The site on this ATP-dependent DNA ligase, from an uncultured Sphingosinicella species, posed a mixed chemical problem. A short, largely helical stretch and a nearby loop set acidic and basic side chains among aromatic rings and small residues, so an antibody Fv had to cover nonpolar surface while compensating any polar groups it removed from water.

Target sequence: MISLNRTGCNRWVVLTRRYALKFPRPTSWRDFLVGLRNNLNEARDGNLSGRCPVIAKAPLGFAIVMPRARILTEIEFAGFDYHGFCREHKVQAEPKPDSFGVVAGRVVAVDYGW

Starting Fv: VH: QVQLKQSDAELVKPGASVKISCKASGYTFTDHKIHWVKQKPEQGLDWIGYINPENGKTKYNEKFKDKVTLTADKSSSTASMHLNSLTSEDSAVYFCKRNGALLDYWGQGTTLTVSS VL: DILMTQSHKFMSTSVGDRVSITCKASQDVGTEVAWYQQKPGRSPKVLIYSASYRYTGVPDRFTGSGSGTDFTLTISNVQSEDLTDYFCQQLYSYPDTFGVGTKLELK

In silico complex, binder last:
Amino acid sequence: MISLNRTGCNRWVVLTRRYALKFPRPTSWRDFLVGLRNNLNEARDGNLSGRCPVIAKAPLGFAIVMPRARILTEIEFAGFDYHGFCREHKVQAEPKPDSFGVVAGRVVAVDYGW
Amino acid sequence: QVQLKQSDAELVKPGASVKISCKASGYTFTDHKIHWVKQKPEQGLDWIGYINPENGKTKYNEKFKDKVTLTADKSSSTASMHLNSLTSEDSAVYFCKRNGALLDYWGQGTTLTVSS
Amino acid sequence: DILMTQSHKFMSTSVGDRVSITCKASQDVGTEVAWYQQKPGRSPKVLIYSASYRYTGVPDRFTGSGSGTDFTLTISNVQSEDLTDYFCQQLYSYPDTFGVGTKLELK
């Protein structure tokens, strides 16, 4: 099953059963350039602890591929140690459920390149 | 519903040791760190450290490194704090806590009085 | 260690007023600040996380703001139950550190 998530400010996300593919949002030059930057930052940092890994990438930030994470529910996030997680992993993430997901039984940040 | 229940108040003599316990319920004990905080009367809070019940790993504030030992027992879902070589400066209320983004998870506090 | 300074140990106000409690970090902590309320004999309760996000059940009259080194907890339309102690905490780096508190008193 394939779906397109267009709710992000700077990127569109294509979701397959196993993968999330992230593309710069094409709606303006500013959004596009920020989307490129976010992809490049995630590709650079994708092997660091607490982050959803970047397993494939296109040149110049035109696309990245991550494993598909199950996004935290509101209830899961409410009990989640957000500050402790970000401090321990040195990761920048918004304090919202859709910034975090589960991959292989572990919580990871999914939007950390901004 | 998440609850942290701490052991009762303690009155002890200088030089002794004490164990303060914190029993967790309402969640999977090994999924979250347990933090410990000291509060003396009319003073601010001091962070003591945490324990990760999953693997037993700890982190201590250097101020407490030689005073405090943190443990966790998975089978009873209980975190414990051992304080050694007690002095009057150790008299305080001690809290255990589990952090959350939207929900408050503090134990009720355990008052320790060290008096000769 | 990161020092969290609350410049006023006591602040006087009236019911219905607006009051702002400040907290200054000794270095940049981003938005990694929480605010607590503590009533006598009780454990602290978290009001605000990530500098500006309210915890579940916290009334809308409590707002947090700030980033970097300067943080503010604002209480609009102060109620009698709000006349108690307030602490800030940085969660940016270990060890966690707390402000010494500000006691909000009636007039």
């Amino acid at each position: 099953m394939i779906s397109l998530n267009r709710t992000g400010c700077n990127r569109w996300v294509v979701l397959t059963r196993r993968y999330a593919l992230k593309f710069p949002r094409p709606t303006s030059w500013r959004d596009f350039l920020v989307g490129l930057r976010n992809n490049l930052n995630e590709a650079r940092d994708g092997n660091l602890s607490g982050r959803c890994p970047v397993i494939a990438k296109a040149p110049l930030g035109f696309a990245i591929v991550m494993p598909r994470a199950r996004i935290l529910t509101e209830i899961e996030f409410a009990g989640f140690d957000y500050h402790g997680f970000c401090r321990e992993h040195k990761v920048q993430a918004e304090p919202k459920p859709d910034s975090f997901g589960v991959v292989a039984g572990r919580v990871v940040a999914v939007d950390y390149g901004w | 519903q998440v609850q942290l229940k701490q052991s009762d108040a303690e009155l002890v003599k200088p030089g002794a040791s004490v164990k303060i316990s914190c029993k967790a319920s309402g969640y999977t004990f090994t999924d979250h760190k347990i933090h410990w905080v000291k509060q003396k009367p009319e003073q601010g809070l001091d962070w003591i450290g945490y324990i990760n019940p999953e693997n037993g790993k700890t982190k201590y504030n250097e101020k407490f490194k030689d005073k405090v030992t943190l443990t966790a027992d998975k089978s009873s879902s209980t975190a414990s704090m051992h304080l050694n070589s007690l002095t009057s400066e150790d008299s305080a209320v001690y809290f255990c806590k589990r952090n959350g983004a939207l929900l408050d998870y503090w134990g009720q506090g355990t008052t320790l009085t060290v008096s000769s | 260690d990161i020092l969290m300074t609350q410049s006023h140990k006591f602040m006087s106000t009236s019911v219905g007023d607006r009051v702002s409690i400040t907290c200054k970090a000794s270095q940049d902590v981003g938005t990694e600040v929480a605010w607590y309320q503590q009533k006598p004999g009780r454990s602290p309760k978290v009001l605000i996380y990530s500098a500006s996000y309210r915890y579940t059940g916290v009334p809308d009259r409590f707002t947090g703001s700030g980033s970097g080194t300067d943080f503010t907890l604002t209480i609009s339309n102060v109620q009698s139950e709000d006349l108690t102690d307030y602490f800030c905490q940085q969660l940016y780096s270990y060890p966690d550190t707390f402000g010494v508190g500000t006691k909000l008193e009636l007039k």

All structures and binding outcomes here came from computation, and none was measured. The prefixes H: and L: mark the binder's heavy and light chains, and target residues carry no prefix. Numbering runs sequentially along each chain rather than by an antibody scheme.

In the starting model, CDR-H3 lay along Phe77 to Asp81 and hydrogen-bonded to the target's backbone. The light chain met His83, Arg87 and Pro95, while H:Lys33 paired with Glu88. Each round applied substitutions to the parent, meaning the best design up to that point.

Round 1 introduced L:E32H in CDR-L1, where the glutamate had rested against His83 and hydrogen-bonded to it. Computed binding went up, and the variant became the parent. L:His32 kept both interactions with His83 and also reached Tyr82 and Cys86. An imidazole offers hydrogen bonding along with a flat ring, which probably suited this partly aromatic patch better than a flexible, strongly hydrated carboxylate.

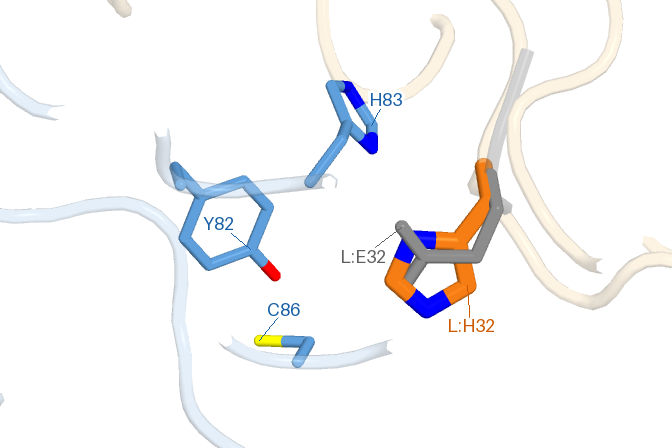
L:E32H beside Tyr82, His83 and Cys86, with the old side chain in gray, the new one in orange and target residues in blue. Only one of the repeated predictions is pictured each time, with dashes for its possible hydrogen bonds; the discussion ignores those that don't recur across predictions.

Round 2 tested H:L102I in CDR-H3. The leucine had contacted Phe77 and Ala78, with a main-chain hydrogen bond to Ala78. The substitution was predicted to be neutral, so the parent was retained. Isoleucine reproduced these contacts, suggesting that the position of the side-chain branch mattered little here.

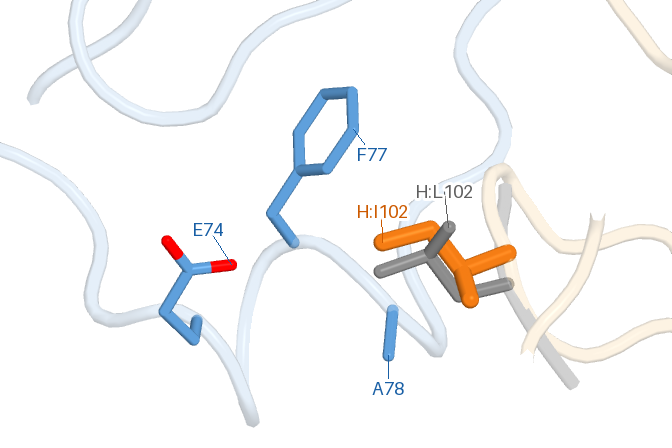
H:L102I with Glu74, Phe77 and Ala78 of the target.

In round 3, L:Y53F removed the hydroxyl from a CDR-L2 tyrosine that lay against Pro95 and Lys96. The variant scored level with the parent and was set aside. Phenylalanine stayed on Pro95 but no longer engaged Lys96, so neither the hydroxyl nor the lysine contact appeared to contribute much.

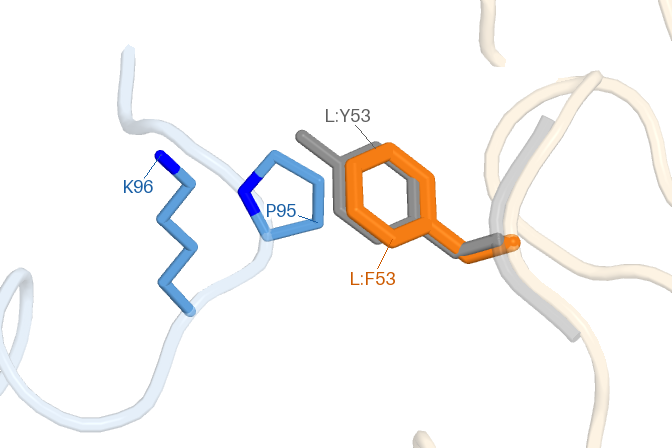
L:Y53F next to the target's Pro95 and Lys96.

Round 4 combined H:L103D/L:Y49H. In CDR-H3, H:Leu103 had touched Ala78 and shared a backbone hydrogen bond with it. The framework residue L:Tyr49 had covered Phe77 and Pro95 and hydrogen-bonded to the Pro95 backbone. The pair was predicted to weaken binding severely and was dropped. H:Asp103 only grazed Ala78, L:His49 held no consistent contact, and the binder shifted on the target. H:Arg98 lost its bond to the Gly79 backbone, while H:Ala101 lost its Phe77 contact and its backbone bond to Ala78. A charge beside a methyl group and a smaller ring over nonpolar surface were both plausible causes, but their effects could not be separated.

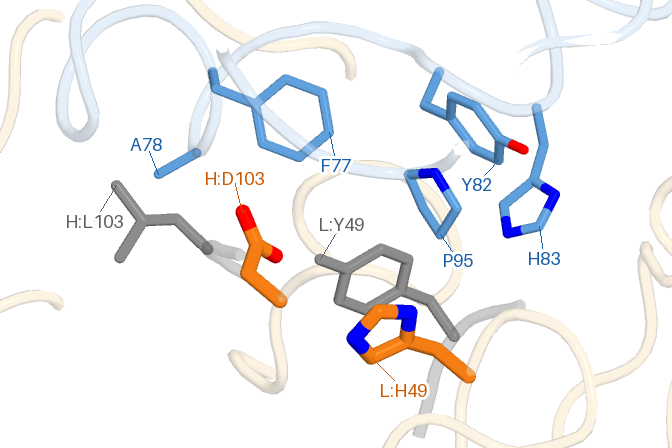
H:L103D/L:Y49H with Phe77, Ala78, Tyr82, His83 and Pro95.

Round 5 changed adjacent CDR-L3 residues with L:S93D/L:Y94R. The serine had been at the edge of contact with Arg87, whereas the tyrosine had leaned directly on it. Computed binding went down sharply, and the parent stood. L:Asp93 remained peripheral, but L:Arg94 pressed its positive charge close to Arg87. Repulsion between the arginines was the likeliest explanation, although neither substitution was tested alone.

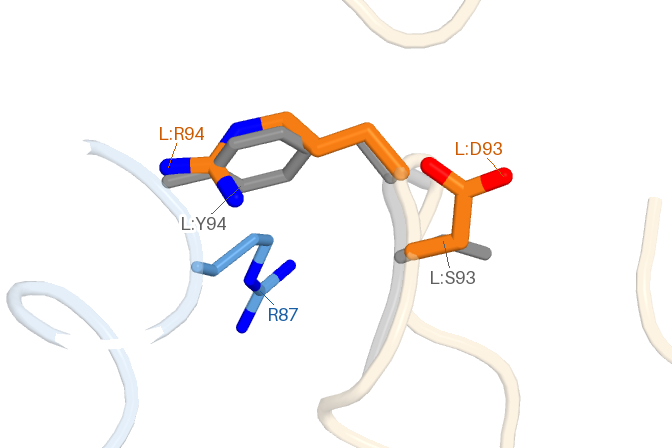
L:S93D/L:Y94R around the target's Arg87.

Round 6 revisited two positions with H:L102M/L:S93E. The leucine had sat against Phe77 and Ala78, bonded to the latter through the backbone, and the serine had just brushed Arg87. Together the substitutions were predicted to boost binding, and both were carried forward. Methionine made the same contacts as leucine, and glutamate still scarcely reached Arg87, so the contacts did not explain the gain. A more adaptable nonpolar side chain or longer-range attraction to Arg87 might have helped, but neither could be credited individually.

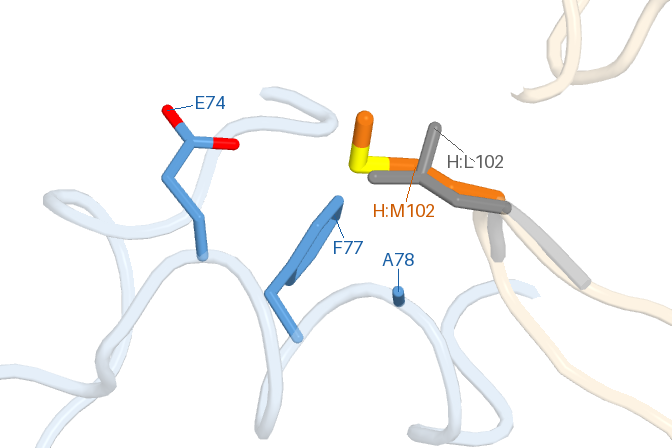
H:L102M near Glu74, Phe77 and Ala78.

Round 7 placed a side chain on a CDR-H3 glycine through H:G100N. The glycine had skimmed Ala78, Gly79, Phe80 and Asp81. This variant scored far below the parent and was discarded. Asparagine retained only a faint contact with Asp81. The hydrogen bonds from H:Arg98 to Gly79 and from H:Ala101 to Ala78 disappeared, as did the packing of H:Asn99 on Asp81. H:His32 gained a contact with Gly79 and a hydrogen bond to its backbone, which did not make up the loss. The loop probably needed glycine's small size or backbone freedom to lie close to the target.

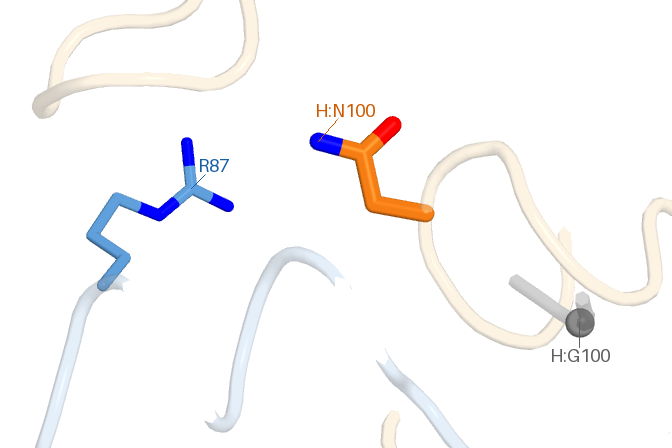
H:G100N, with the earlier binder superimposed on the new pose and the target's Arg87 drawn.

Round 8 tried L:Y53F/L:L91T. L:Tyr53 had contacted Pro95, while L:Leu91 in CDR-L3 had packed against His83 and used its backbone to hydrogen-bond to Arg87. The combination was predicted to be strongly deleterious and was not kept. No reliable arrangement of the complex emerged, leaving no new contacts to interpret. Because L:Y53F had been neutral in an earlier parent, suspicion fell on threonine, which is shorter and more polar than leucine and may have covered His83 poorly.

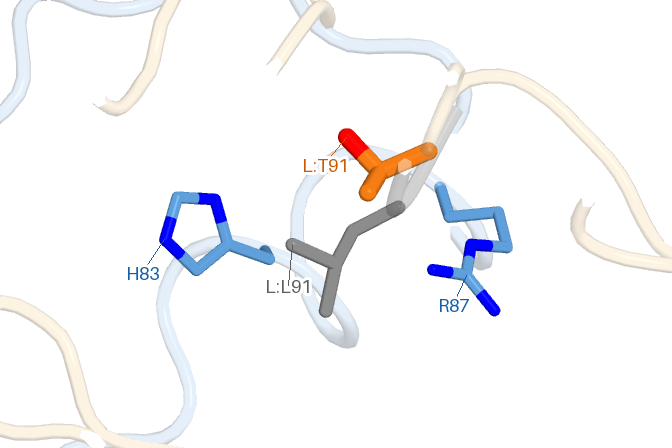
L:L91T shown with His83 and Arg87.

Round 9 made the single substitution L:L91Q, again replacing the leucine that met His83 and made a backbone bond to Arg87. It was predicted to diminish binding greatly, and leucine stayed. Glutamine touched His83 and formed a hydrogen bond to it, but L:His32 lost its own bond to His83 and its contact with Tyr82. H:Asn99 also came away from Asp81. The amide may have competed with L:His32 or displaced it, illustrating how a new hydrogen bond can come at the expense of an existing network.

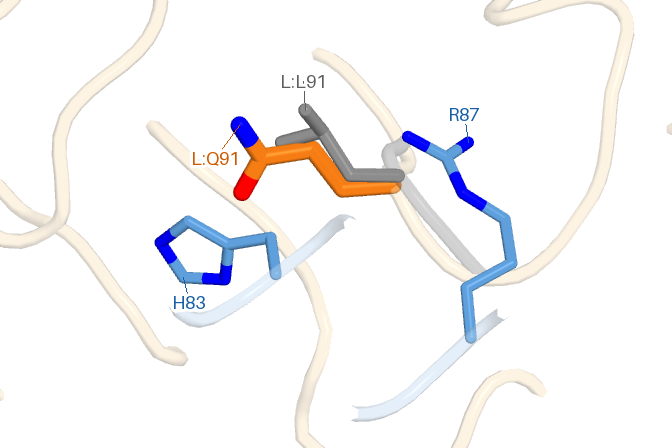
L:L91Q alongside the target's His83 and Arg87.

Round 10 paired H:L103I/L:D96Y. The leucine had supplied packing and a backbone bond at Ala78, and the CDR-L3 aspartate had formed a salt bridge with Arg87. Computed binding fell steeply, so neither substitution advanced. Isoleucine preserved the Ala78 interactions. Tyrosine, however, made only glancing contact with His83, Gly84 and Arg87, and the backbone bond from L:Leu91 to Arg87 vanished along with the salt bridge. Depriving Arg87 of its countercharge was the more likely cause, though a cost from isoleucine was not excluded.

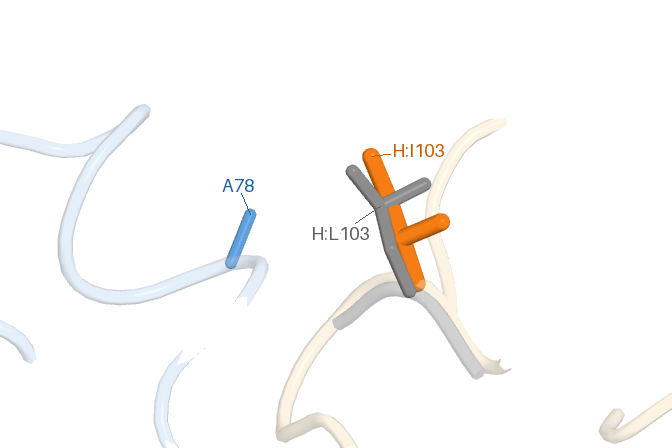
H:L103I next to Ala78.

Round 11 examined L:Y94F at the tyrosine lying against Arg87. Computed binding was essentially unchanged, and the parent remained in place. Phenylalanine rested on Arg87 as tyrosine had. Read with round 5, this suggested that an uncharged aromatic face suited the arginine, while the hydroxyl was dispensable in this parent.

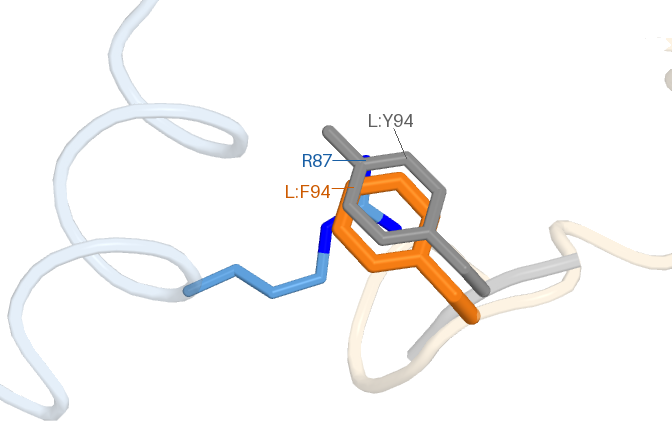
L:Y94F with the target's Arg87.

In round 12 the substitutions were H:K33R/H:L103V. In this parent's model the CDR-H1 lysine only just reached Glu88, and the leucine held its usual packing and backbone bond at Ala78. The pair was predicted to be neutral and was not adopted. Arginine formed a salt bridge with Glu88, while valine kept the backbone bond but lost the packing. A gain and a loss may have cancelled, or both changes may have mattered little.

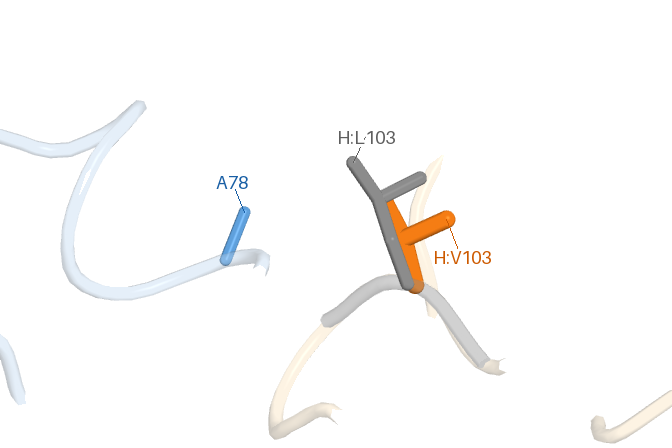
H:L103V beside the target's Ala78.

Round 13 applied H:D104E/L:Y55H, in CDR-H3 and CDR-L2 respectively. Neither original residue had maintained contact with the target. The variant scored above the parent and replaced it. The new residues made no persistent target contact either, and the model lost the H:Arg98 bond to Gly79, the H:Met102 contact with Phe77 and the L:Leu91 backbone bond to Arg87. Direct contacts therefore did not account for the improvement. An indirect effect on loop shape or on the pairing of the two chains was possible, from either substitution or both.

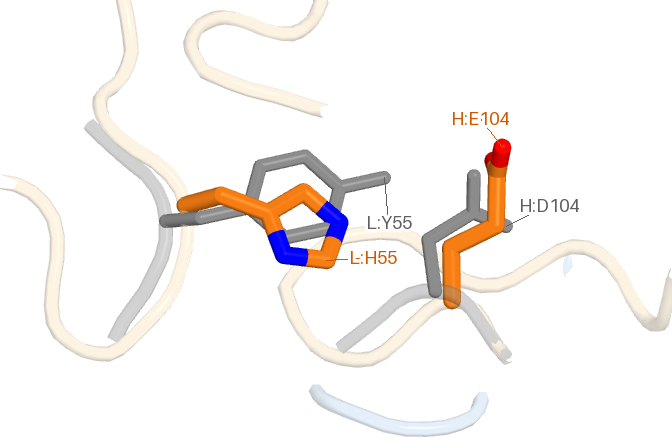
H:D104E/L:Y55H, with no target residue near enough to be drawn.

Round 14 tested L:Y53H/L:Y92S. The first tyrosine had lain on Pro95, and the second, in CDR-L3, had made marginal contact with Arg87. Predicted binding held steady, and the parent was kept. Histidine still met Pro95, serine remained marginal to Arg87, and the backbone bond from L:Leu91 to Arg87 returned. Pro95 seemed to accept several kinds of ring, and a large side chain at L:92 appeared unnecessary.

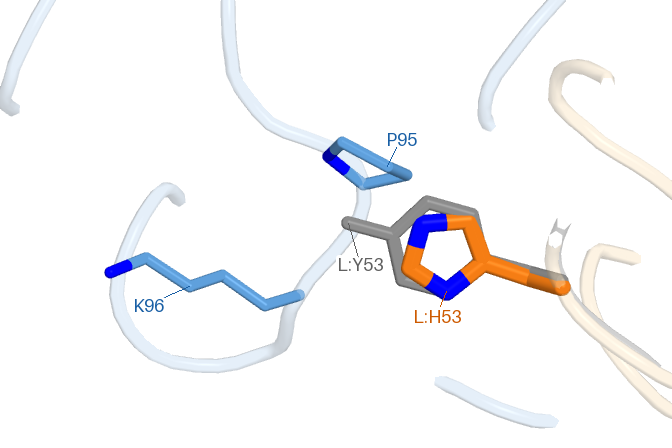
L:Y53H near Pro95 and Lys96.

Round 15 brought in H:Y50R/L:L91Y. The CDR-H2 tyrosine had hydrogen-bonded to Glu88, and the leucine had lain against His83. The substitutions were predicted to weaken binding drastically and were rejected. The binder could not be placed on the target with confidence, so any structural explanation was tentative. Tyrosine may have crowded His83, consistent with the poor showing of the other L:Leu91 replacements, but the arginine could also have contributed.

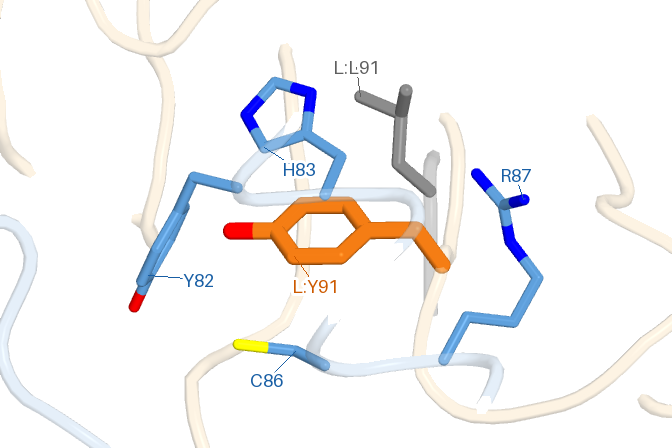
L:L91Y with Tyr82, His83, Cys86 and Arg87.

Round 16 made L:G30K in CDR-L1, at a glycine with no lasting target contact. The variant scored about the same as the parent and was not taken forward. Lysine also failed to engage the target, probably because this position lay outside the binding footprint.

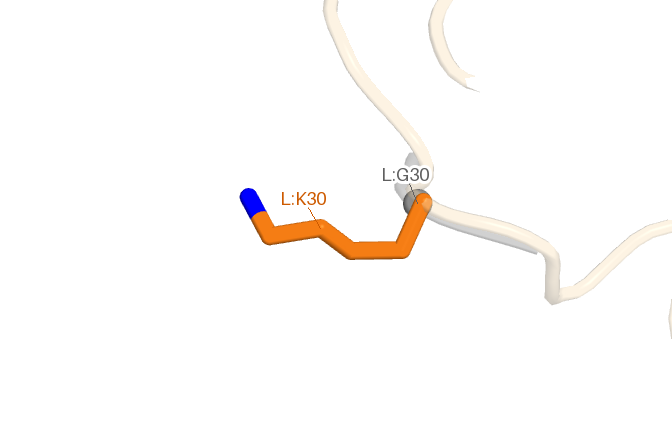
L:G30K, with no target residue close enough to appear.

The best design overall came from round 13 and carried H:L102M/H:D104E/L:E32H/L:Y55H/L:S93E. It scored far above the starting Fv, and its interface was predicted with confidence.

Final Fv: VH: QVQLKQSDAELVKPGASVKISCKASGYTFTDHKIHWVKQKPEQGLDWIGYINPENGKTKYNEKFKDKVTLTADKSSSTASMHLNSLTSEDSAVYFCKRNGAMLEYWGQGTTLTVSS VL: DILMTQSHKFMSTSVGDRVSITCKASQDVGTHVAWYQQKPGRSPKVLIYSASYRHTGVPDRFTGSGSGTDFTLTISNVQSEDLTDYFCQQLYEYPDTFGVGTKLELK

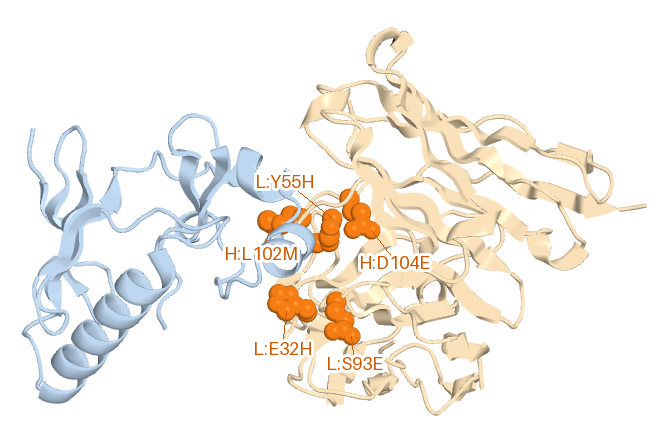
The whole final complex, with the target in pale blue, the binder in pale orange and side chains that differ from the start as orange spheres.

Taken together, the predictions favored a CDR-H3 lying close against the target, with H:101 to H:103 making backbone hydrogen bonds to Ala78 and H:Ala101 also bonding to Phe80. This arrangement went with glycine at H:100 and nonpolar side chains at H:102 and H:103. Around His83, the preferred partners were histidine at L:32, the only improvement traced to a single substitution, and leucine at L:91. Arg87 was best served by aspartate at L:96 and an aromatic ring at L:94, while Glu88 paired with a basic residue at H:33 and with H:Tyr50. L:Tyr49 covered Phe77 and Pro95, with tyrosine, phenylalanine or histidine tolerated beside it at L:53. H:L102M/L:S93E and H:D104E/L:Y55H were supported only as pairs.

The predictions argued against asparagine at H:100 and against polar or bulkier replacements for L:Leu91. With less certainty, because these changes came in pairs, they also disfavored a positive charge at L:94, loss of the L:Asp96 salt bridge, an acid at H:103 combined with a smaller ring at L:49, and arginine at H:50 combined with tyrosine at L:91.